User: The target is an ATP-binding protein from Nonomuraea, or possibly one domain of it: MNARQWRRLSRILRSLTKPAIARTGSWRLTRSAISADRALYLTRHCLLEWNLGSHGRVFEVLVGELVTHARGTIRLTLFYEEGLLRCAVEDDAPQGGSEQELYLVAQLSCCWGSTRTSAGKAIWFELPVHTHS
The starting binder is a nanobody: QVQLQESGGGLVQAGGSLRLSCAASGRISNIYMMGWYRQAPGKERELVATINSNGITDYADSVRGRFTIARDNAKNTVYLQMNSLNPEDTAVYYCNARGLSSSSFEPDKYWGQGTQVTVSS

This is the structural model for those sequences.
């Protein structure tokens, strides 16, 4: 196949493909003794709705760590796009624990970060989700 | 801004090999992950392989053991070595990069234009 034929075939194949699917959920959780349990419940429901339930155990543990680390009122956001799950937790406490308190996130996530926000801080992590083998 | 340029696609017989390249240019200092996706006709785009800034790799189950992702930091280039290709690997392969953004919820995402891989039986 020459380059001209190759470019034509590539255009045709791209026109037949489906768009990417992205999924998101976001919740505010007030400070309470049950906030971590509520975050885990919401996470499990999201993963089931997204057909990711069989791959969610590590993700749920890390969500729990982030929520337990956070202070005050939090916003939990879960985002899935094309094989990558992200959890972000924003709180309203600009001072707080160090990154050393996020041991499991640092050990088990593929990528993570934190930033200071106008009201507090935001911490996030990402995990790839494998399909069945 | 980040620009991604793929190369190395083409037509190959089953059992053959190809090496895809993705050169990154522009404001690449915030990139924390690069990877390859693929999309076959009538299917959703799927993640094939990733490599993070620490060199940790991950692979879809369908390519594990056959494909290898690697980075050449001197050239800001990521490679996908594809061995033991079969017709089910036929797809447009897209390079992807994810960068730190001002949003804690969404990274900055950059995509190449795609390169066609066709595996004939």
């Amino acid at each position: 196949m020459n380059a001209r034929q190759w470019r034509r075939l590539s255009r045709i194949l791209r026109s037949l493909t489906k768009p990417a699917i992205a999924r998101t959920g976001s919740w505010r959780l007030t400070r309470s003794a049950i906030s971590a349990d509520r975050a885990l419940y919401l996470t499990r429901h999201c993963l089931l709705e997204w057909n990711l339930g069989s791959h969610g155990r590590v993700f749920e543990v890390l969500v729990g760590e982030l929520v337990t680390h956070a202070r005050g009122t939090i916003r939990l956001t879960l985002f899935y796009e094309e094989g990558l799950l992200r959890c972000a937790v924003e709180d309203d406490a600009p001072q707080g624990g160090s990154e050393q308190e996020l041991y499991l996130v640092a050990q088990l996530s593929c990528c993570w970060g934190s930033t200071r926000t106008s009201a507090g801080k935001a911490i996030w992590f990402e995990l790839p989700v494998h399909t069945h083998s | 801004q980040v620009q991604l340029q793929e190369s190395g696609g083409g037509l190959v017989q089953a059992g053959g090999s190809l090496r895809l390249s993705c050169a990154a240019s522009g404001r690449i200092s915030n990139i924390y992950m690069m990877g390859w996706y693929r999309q076959a006709p009538g299917k959703e785009r799927e993640l094939v392989a990733t490599i993070n800034s620490n060199g940790i790799t991950d692979y879809a189950d369908s390519v594990r053991g056959r494909f290898t992702i690697a980075r050449d930091n001197a050239k800001n280039t990521v490679y996908l070595q594809m061995n033991s290709l079969n017709p089910e690997d036929t797809a447009v392969y897209y390079c992807n990069a994810r960068g730190l953004s001002s949003s804690s919820f969404e990274p900055d995402k950059y995509w190449g234009q795609g390169t066609q891989v066709t595996v004939s039986s």
Where do they meet?

Advisor: Mainly on the target's strands, around Leu84, Arg86, Cys110, Cys111, Trp124 and Glu126, and on nearby loops bearing Glu82 and His130. Numbering is sequential along each chain, not an antibody scheme. All structures and binding effects here are computed, not measured.

User: Taking that nanobody as the parent sequence, how does the Asp58Glu, Ser104Met mutant fare?

Advisor: Far worse, by prediction. In the parent, CDR2's Asp58 hydrogen-bonds to target His130, and CDR3's Ser104 to target Arg86 and Glu90. The mutant has no reliable placement. Methionine lacks serine's hydroxyl and glutamate lengthens the acid, but either swap could be responsible.

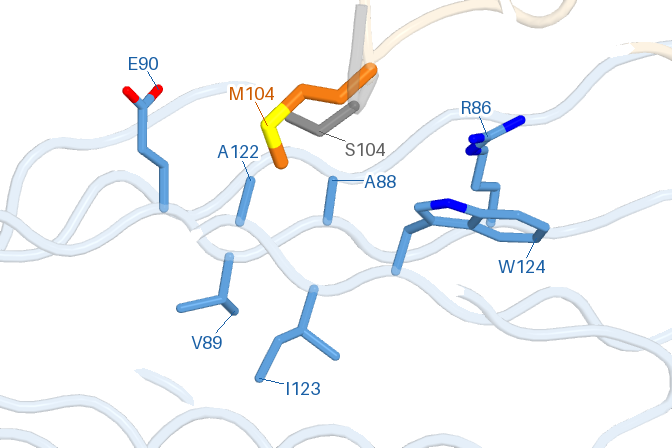
Ser104Met near target Arg86, Glu90 and Trp124, with the old side chain gray, the new one orange and target residues blue. Throughout, dashed lines are the polar contacts of just the one model drawn; the discussion ignores those that don't recur across predictions.

User: Will Asp58His with Ser103Gly let the binder engage more strongly?

Advisor: Yes, more strongly in the prediction. His58 keeps aspartate's contact with target Pro128 and adds Cys110, though the His130 hydrogen bond goes. Gly103 in CDR3 only grazes the target, but the binder shifts, and its Phe105 gains a backbone hydrogen bond to target Arg86. Histidine's ring or glycine's flexibility may help. Both join the parent sequence.

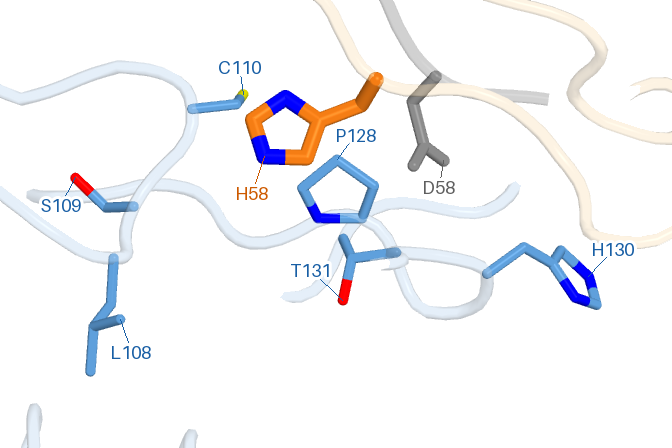
Asp58His near target Cys110, Pro128 and His130.

User: Does the Tyr59Ser, Ser104Leu mutant hold on more tightly?

Advisor: Seemingly not; its predicted grip loosens. Position 59 in CDR2 merely brushes target His130 either way, and Leu104 finds no stable partner where serine grazed target Thr115. The binder shifts and its His58 leaves target Cys110, so the cost may be indirect.

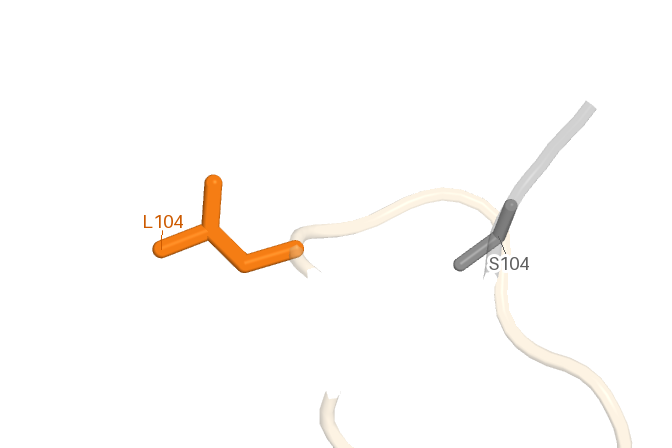
Ser104Leu, with the old binder laid onto the new pose and no target residue close enough to draw.

User: Does Leu100Pro make this a weaker binder?

Advisor: Yes, it is predicted to be weaker. CDR3's Leu100 rests against target Trp124, whereas proline makes no lasting contact. Losing that hydrophobic cover, or constraining the loop, may hurt this parent sequence.

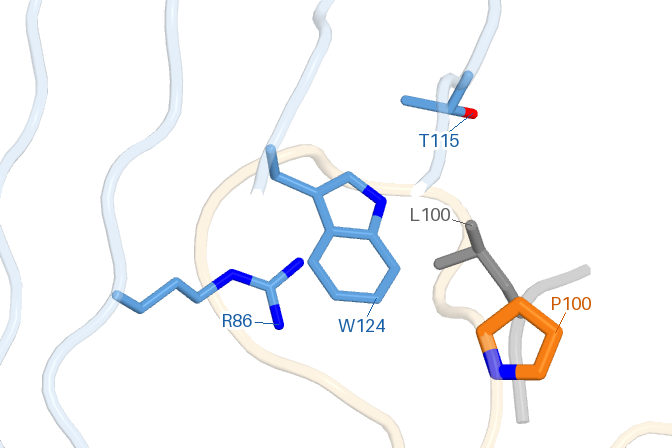
Leu100Pro near target Arg86, Thr115 and Trp124.

User: Should I expect Tyr32Asp with Arg98Tyr to boost binding?

Advisor: No, expect a steep decline. CDR1's Tyr32 hydrogen-bonds to target Arg86 and Glu126 and lies against Cys111 and Trp124. CDR3's Arg98 forms a salt bridge with that same Glu126. The mutant cannot be placed with confidence, plausibly because it removes a positive charge and adds a negative one near the glutamate.

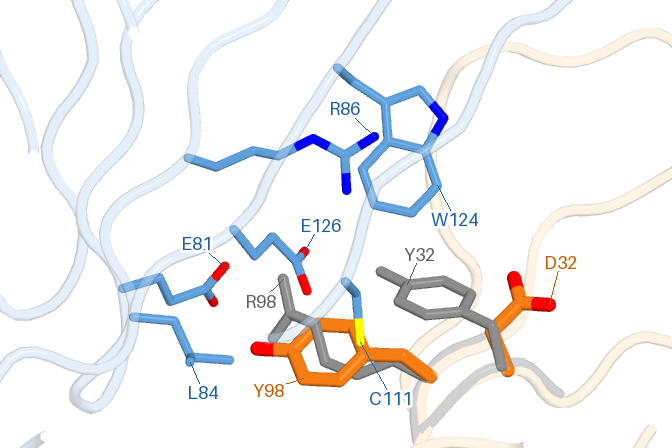
Tyr32Asp and Arg98Tyr laid onto the earlier pose, near target Arg86, Trp124 and Glu126.

User: If the parent sequence acquires Ser101Arg and Phe105Ile, which way does binding move?

Advisor: Upward, the prediction says. Position 101 in CDR3 has no settled contact before or after. Ile105 keeps phenylalanine's backbone bond to target Arg86 and its packing against Ala88 and Glu90, trading Thr115 and Ala122 for Thr77. Binder Gly103 also gains a backbone bond to target Thr115. A smaller hydrophobic group may seat the loop better, though neither swap is isolated. Both carry forward.

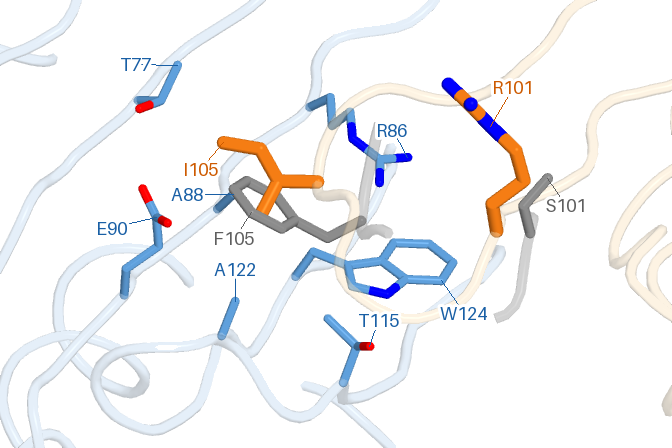
Phe105Ile and Ser101Arg near target Thr77, Arg86, Ala88 and Glu90.

User: How does the Tyr32Asp, His58Leu mutant compare?

Advisor: It fares far worse in the prediction, with no dependable pose. Aspartate cannot match Tyr32's reach or aromatic surface, and leucine cannot make the hydrogen bond His58 now forms with target His130. Tyr32Asp appears in both this collapse and the previous one, making it a suspect, though never alone.

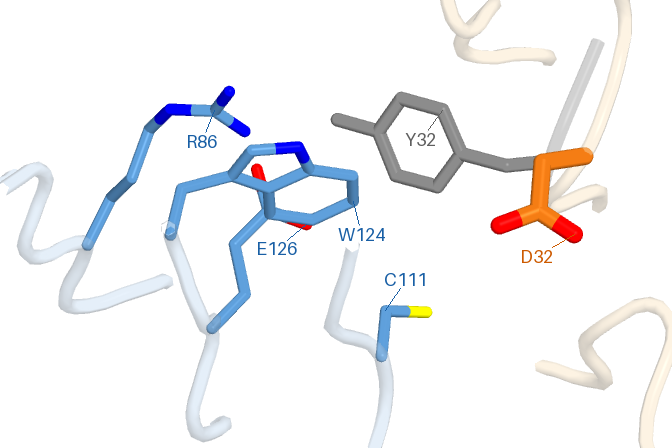
Tyr32Asp laid onto the earlier pose, near target Arg86, Cys111, Trp124 and Glu126.

User: Will Tyr59Met with Arg98Gln strengthen engagement?

Advisor: No, the modelled engagement weakens. Met59 loses the backbone bond Tyr59 makes to target His130 in this parent. Gln98 still hydrogen-bonds to target Glu126, but gives up arginine's salt bridge and packing against Leu84. A neutral partner probably serves the glutamate less well.

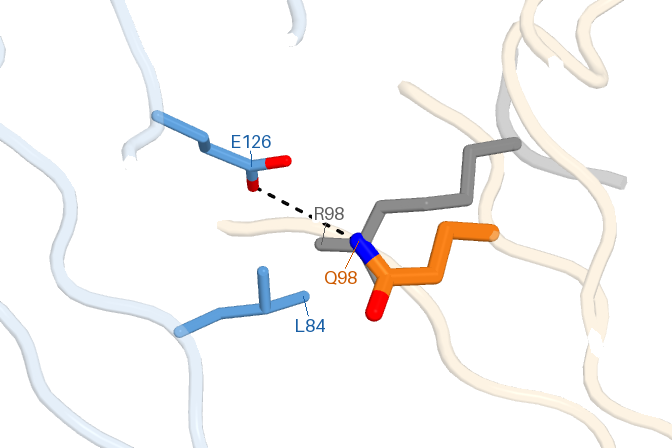
Arg98Gln near target Leu84 and Glu126.

User: Does the Asn52Phe, Lys109Arg mutant grip more tightly?

Advisor: Seemingly not; its computed grip loosens sharply, and no convincing pose emerges. CDR2's Asn52 hydrogen-bonds to the backbone of target Cys110 and touches Cys111, while CDR3's Lys109 pairs with target Glu81. Arginine preserves the charge, so crowding by phenylalanine is a plausible, unproven cause.

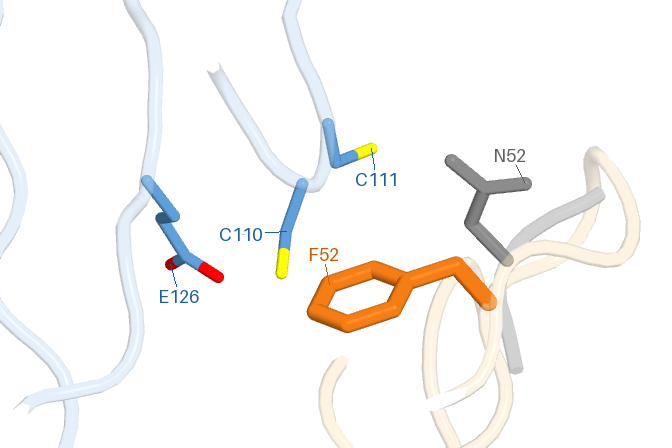
Asn52Phe near target Cys110, Cys111 and Glu126.

User: Does Arg98Ile weaken the binder?

Advisor: Yes, it is predicted to be far weaker. This swap alone leaves no trustworthy pose. Isoleucine offers neither charge nor a hydrogen bond to target Glu126, suggesting that Arg98's polar tip matters beyond its hydrophobic contact with target Leu84.

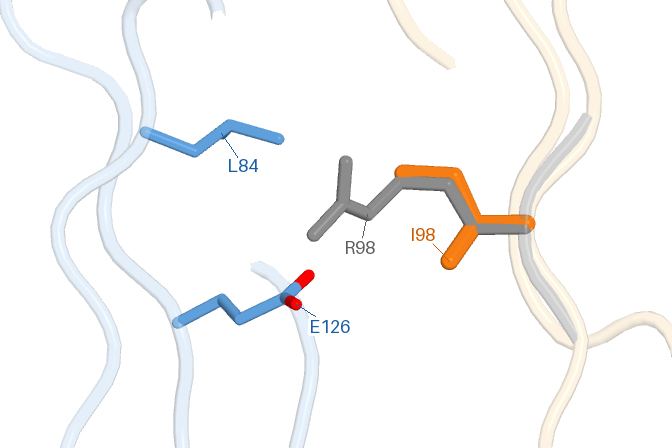
Arg98Ile laid onto the earlier pose, near target Leu84 and Glu126.

User: Should I expect a boost from Asn52Ser?

Advisor: No, expect little change. Serine only skims target Cys110 and Cys111, losing asparagine's hydrogen bond. That bond therefore seems dispensable, and any trouble with phenylalanine here would more likely come from bulk. The parent sequence keeps Asn52.

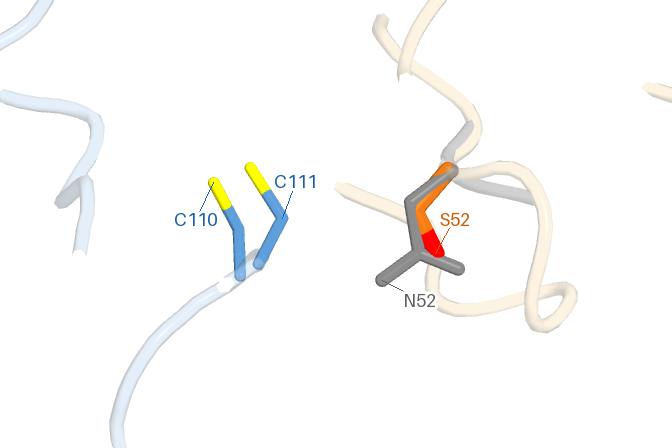
Asn52Ser near target Cys110 and Cys111, with the old binder laid onto the new pose.

User: Suppose the parent sequence acquires Asn54Lys and Leu100Pro. Where does binding go?

Advisor: Upward, by prediction, and both swaps are kept. Position 54 in CDR2 makes no persistent contact as either residue, and Pro100 again gives up target Trp124. Framework Leu47 gains contact with target Gly83, but the contacts do not really explain the improvement. Leu100Pro alone hurts the earlier parent, so the difference could lie in Lys54 or in the Arg101 and Ile105 now present.

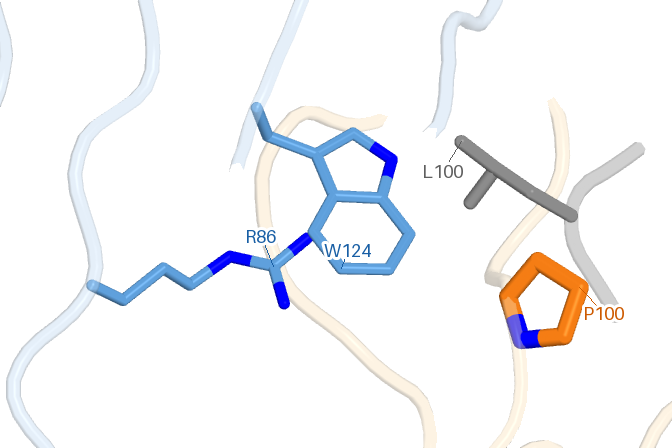
Leu100Pro near target Arg86 and Trp124.

User: How does the Gly103Val, Ile105Arg mutant fare?

Advisor: Far worse, as modelled. Val103 meets target Ala122 and the binder shifts. Arg105 keeps the backbone bond to target Arg86 but loses isoleucine's packing against Thr77, Phe79, Ala88 and Glu90. A long charged chain probably suits this patch poorly, and valine may also restrict the loop.

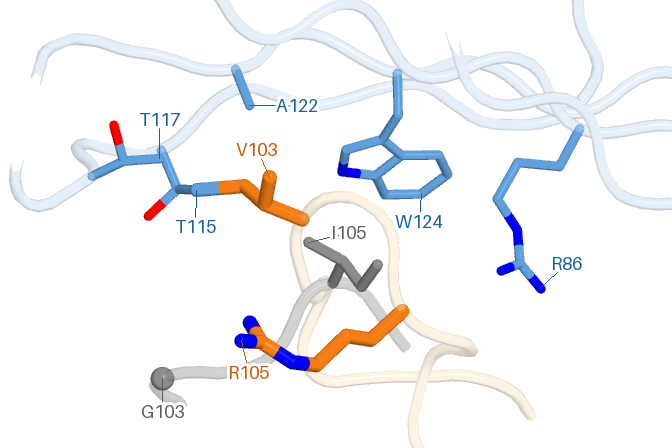
Ile105Arg and Gly103Val near target Arg86, Thr115 and Ala122, with the old binder laid onto the new pose.

User: Will Met33Leu make the binder engage more strongly?

Advisor: Yes, the prediction is stronger, and Leu33 joins the parent sequence. Both residues at this CDR1 position nestle against target Leu84, Cys110 and Cys111. The unchanged contacts leave the gain unexplained, though branched, less flexible leucine may fit this hydrophobic patch more snugly.

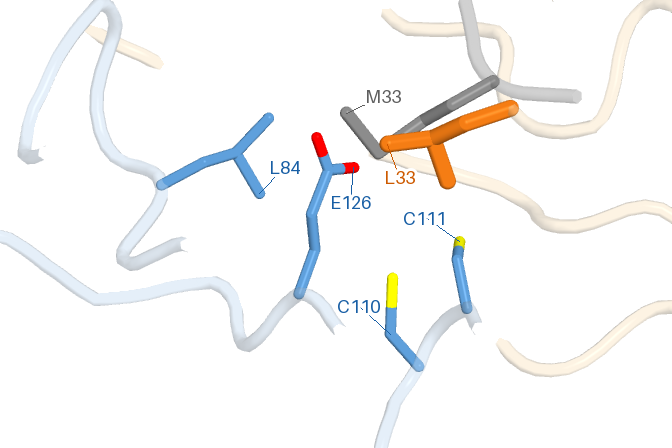
Met33Leu near target Leu84, Cys110 and Cys111.

User: Does the Leu33Phe, Gly103Ala mutant hold on more tightly?

Advisor: Seemingly not; its predicted grip is far looser. Phe33 touches the same residues as leucine, but the binder shifts and neighboring Tyr32 loses its hydrogen bonds to target Arg86 and Glu126. Ala103 also lacks glycine's backbone bond to target Thr115. Extra bulk at either position could be responsible.

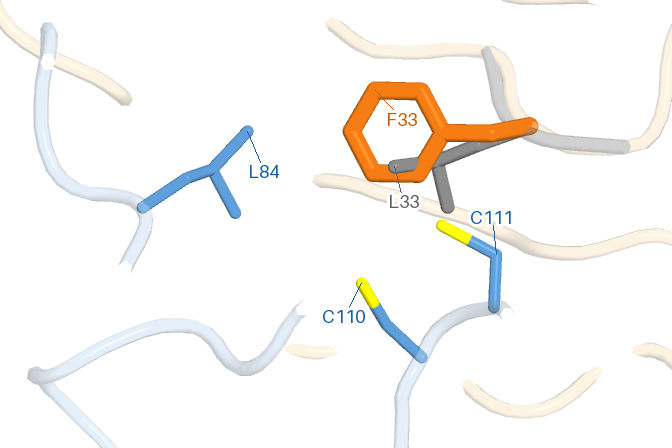
Leu33Phe near target Leu84, Cys110 and Cys111, with the old binder laid onto the new pose.

User: Does Leu33Val with Arg98Lys weaken binding?

Advisor: Yes, predicted binding is far weaker. Val33 reaches only target Cys111, losing Leu84 and Cys110. Lys98 keeps the salt bridge to target Glu126 but also leaves Leu84. The binder shifts, and its Tyr32 parts from Glu126. Preserving the charge seems insufficient when the surrounding packing is lost.

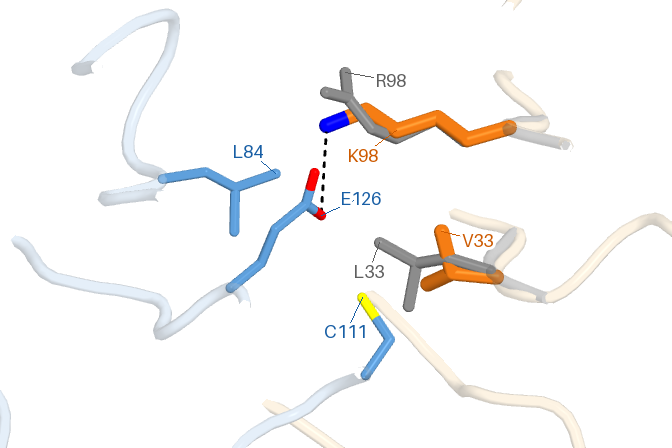
Arg98Lys and Leu33Val near target Leu84, Cys111 and Glu126, with the old binder laid onto the new pose.

User: Which design comes out best overall?

Advisor: The one carrying Met33Leu, Asn54Lys, Asp58His, Leu100Pro, Ser101Arg, Ser103Gly and Phe105Ile. It is predicted to bind far better than the start, with a confidently modelled interface.
Its sequence is: QVQLQESGGGLVQAGGSLRLSCAASGRISNIYLMGWYRQAPGKERELVATINSKGITHYADSVRGRFTIARDNAKNTVYLQMNSLNPEDTAVYYCNARGPRSGSIEPDKYWGQGTQVTVSS

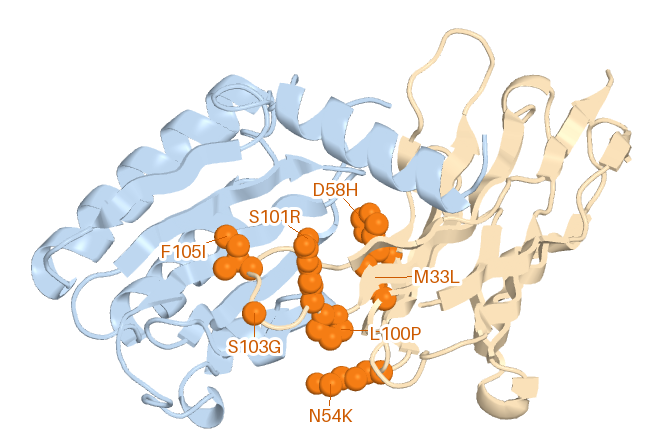
The final complex, with the target pale blue, the binder pale orange and side chains that differ from the start as orange spheres.

User: What does this target want from a binder?

Advisor: The predictions favor a core of binder Tyr32, bonding to target Arg86 and Glu126; Arg98, pairing with Glu126 and leaning on Leu84; and a medium hydrophobic residue at 33, best as leucine, over Leu84, Cys110 and Cys111.

Around that core they favor a small side chain at binder position 52, histidine at 58 against target Pro128, glycine at 103 beside Thr115, and isoleucine at 105 against Thr77, Phe79 and Ala88, though much of this evidence comes from paired swaps. Binder Tyr37 and Trp111 also contact target Glu82, and Lys109 pairs with Glu81.

They most clearly disfavor isoleucine at 98. Paired swaps also argue against other replacements there, aspartate at 32, phenylalanine or valine at 33, bulk at 52, 103 or 104, and arginine at 105. Proline at 100 is favored only in the right context.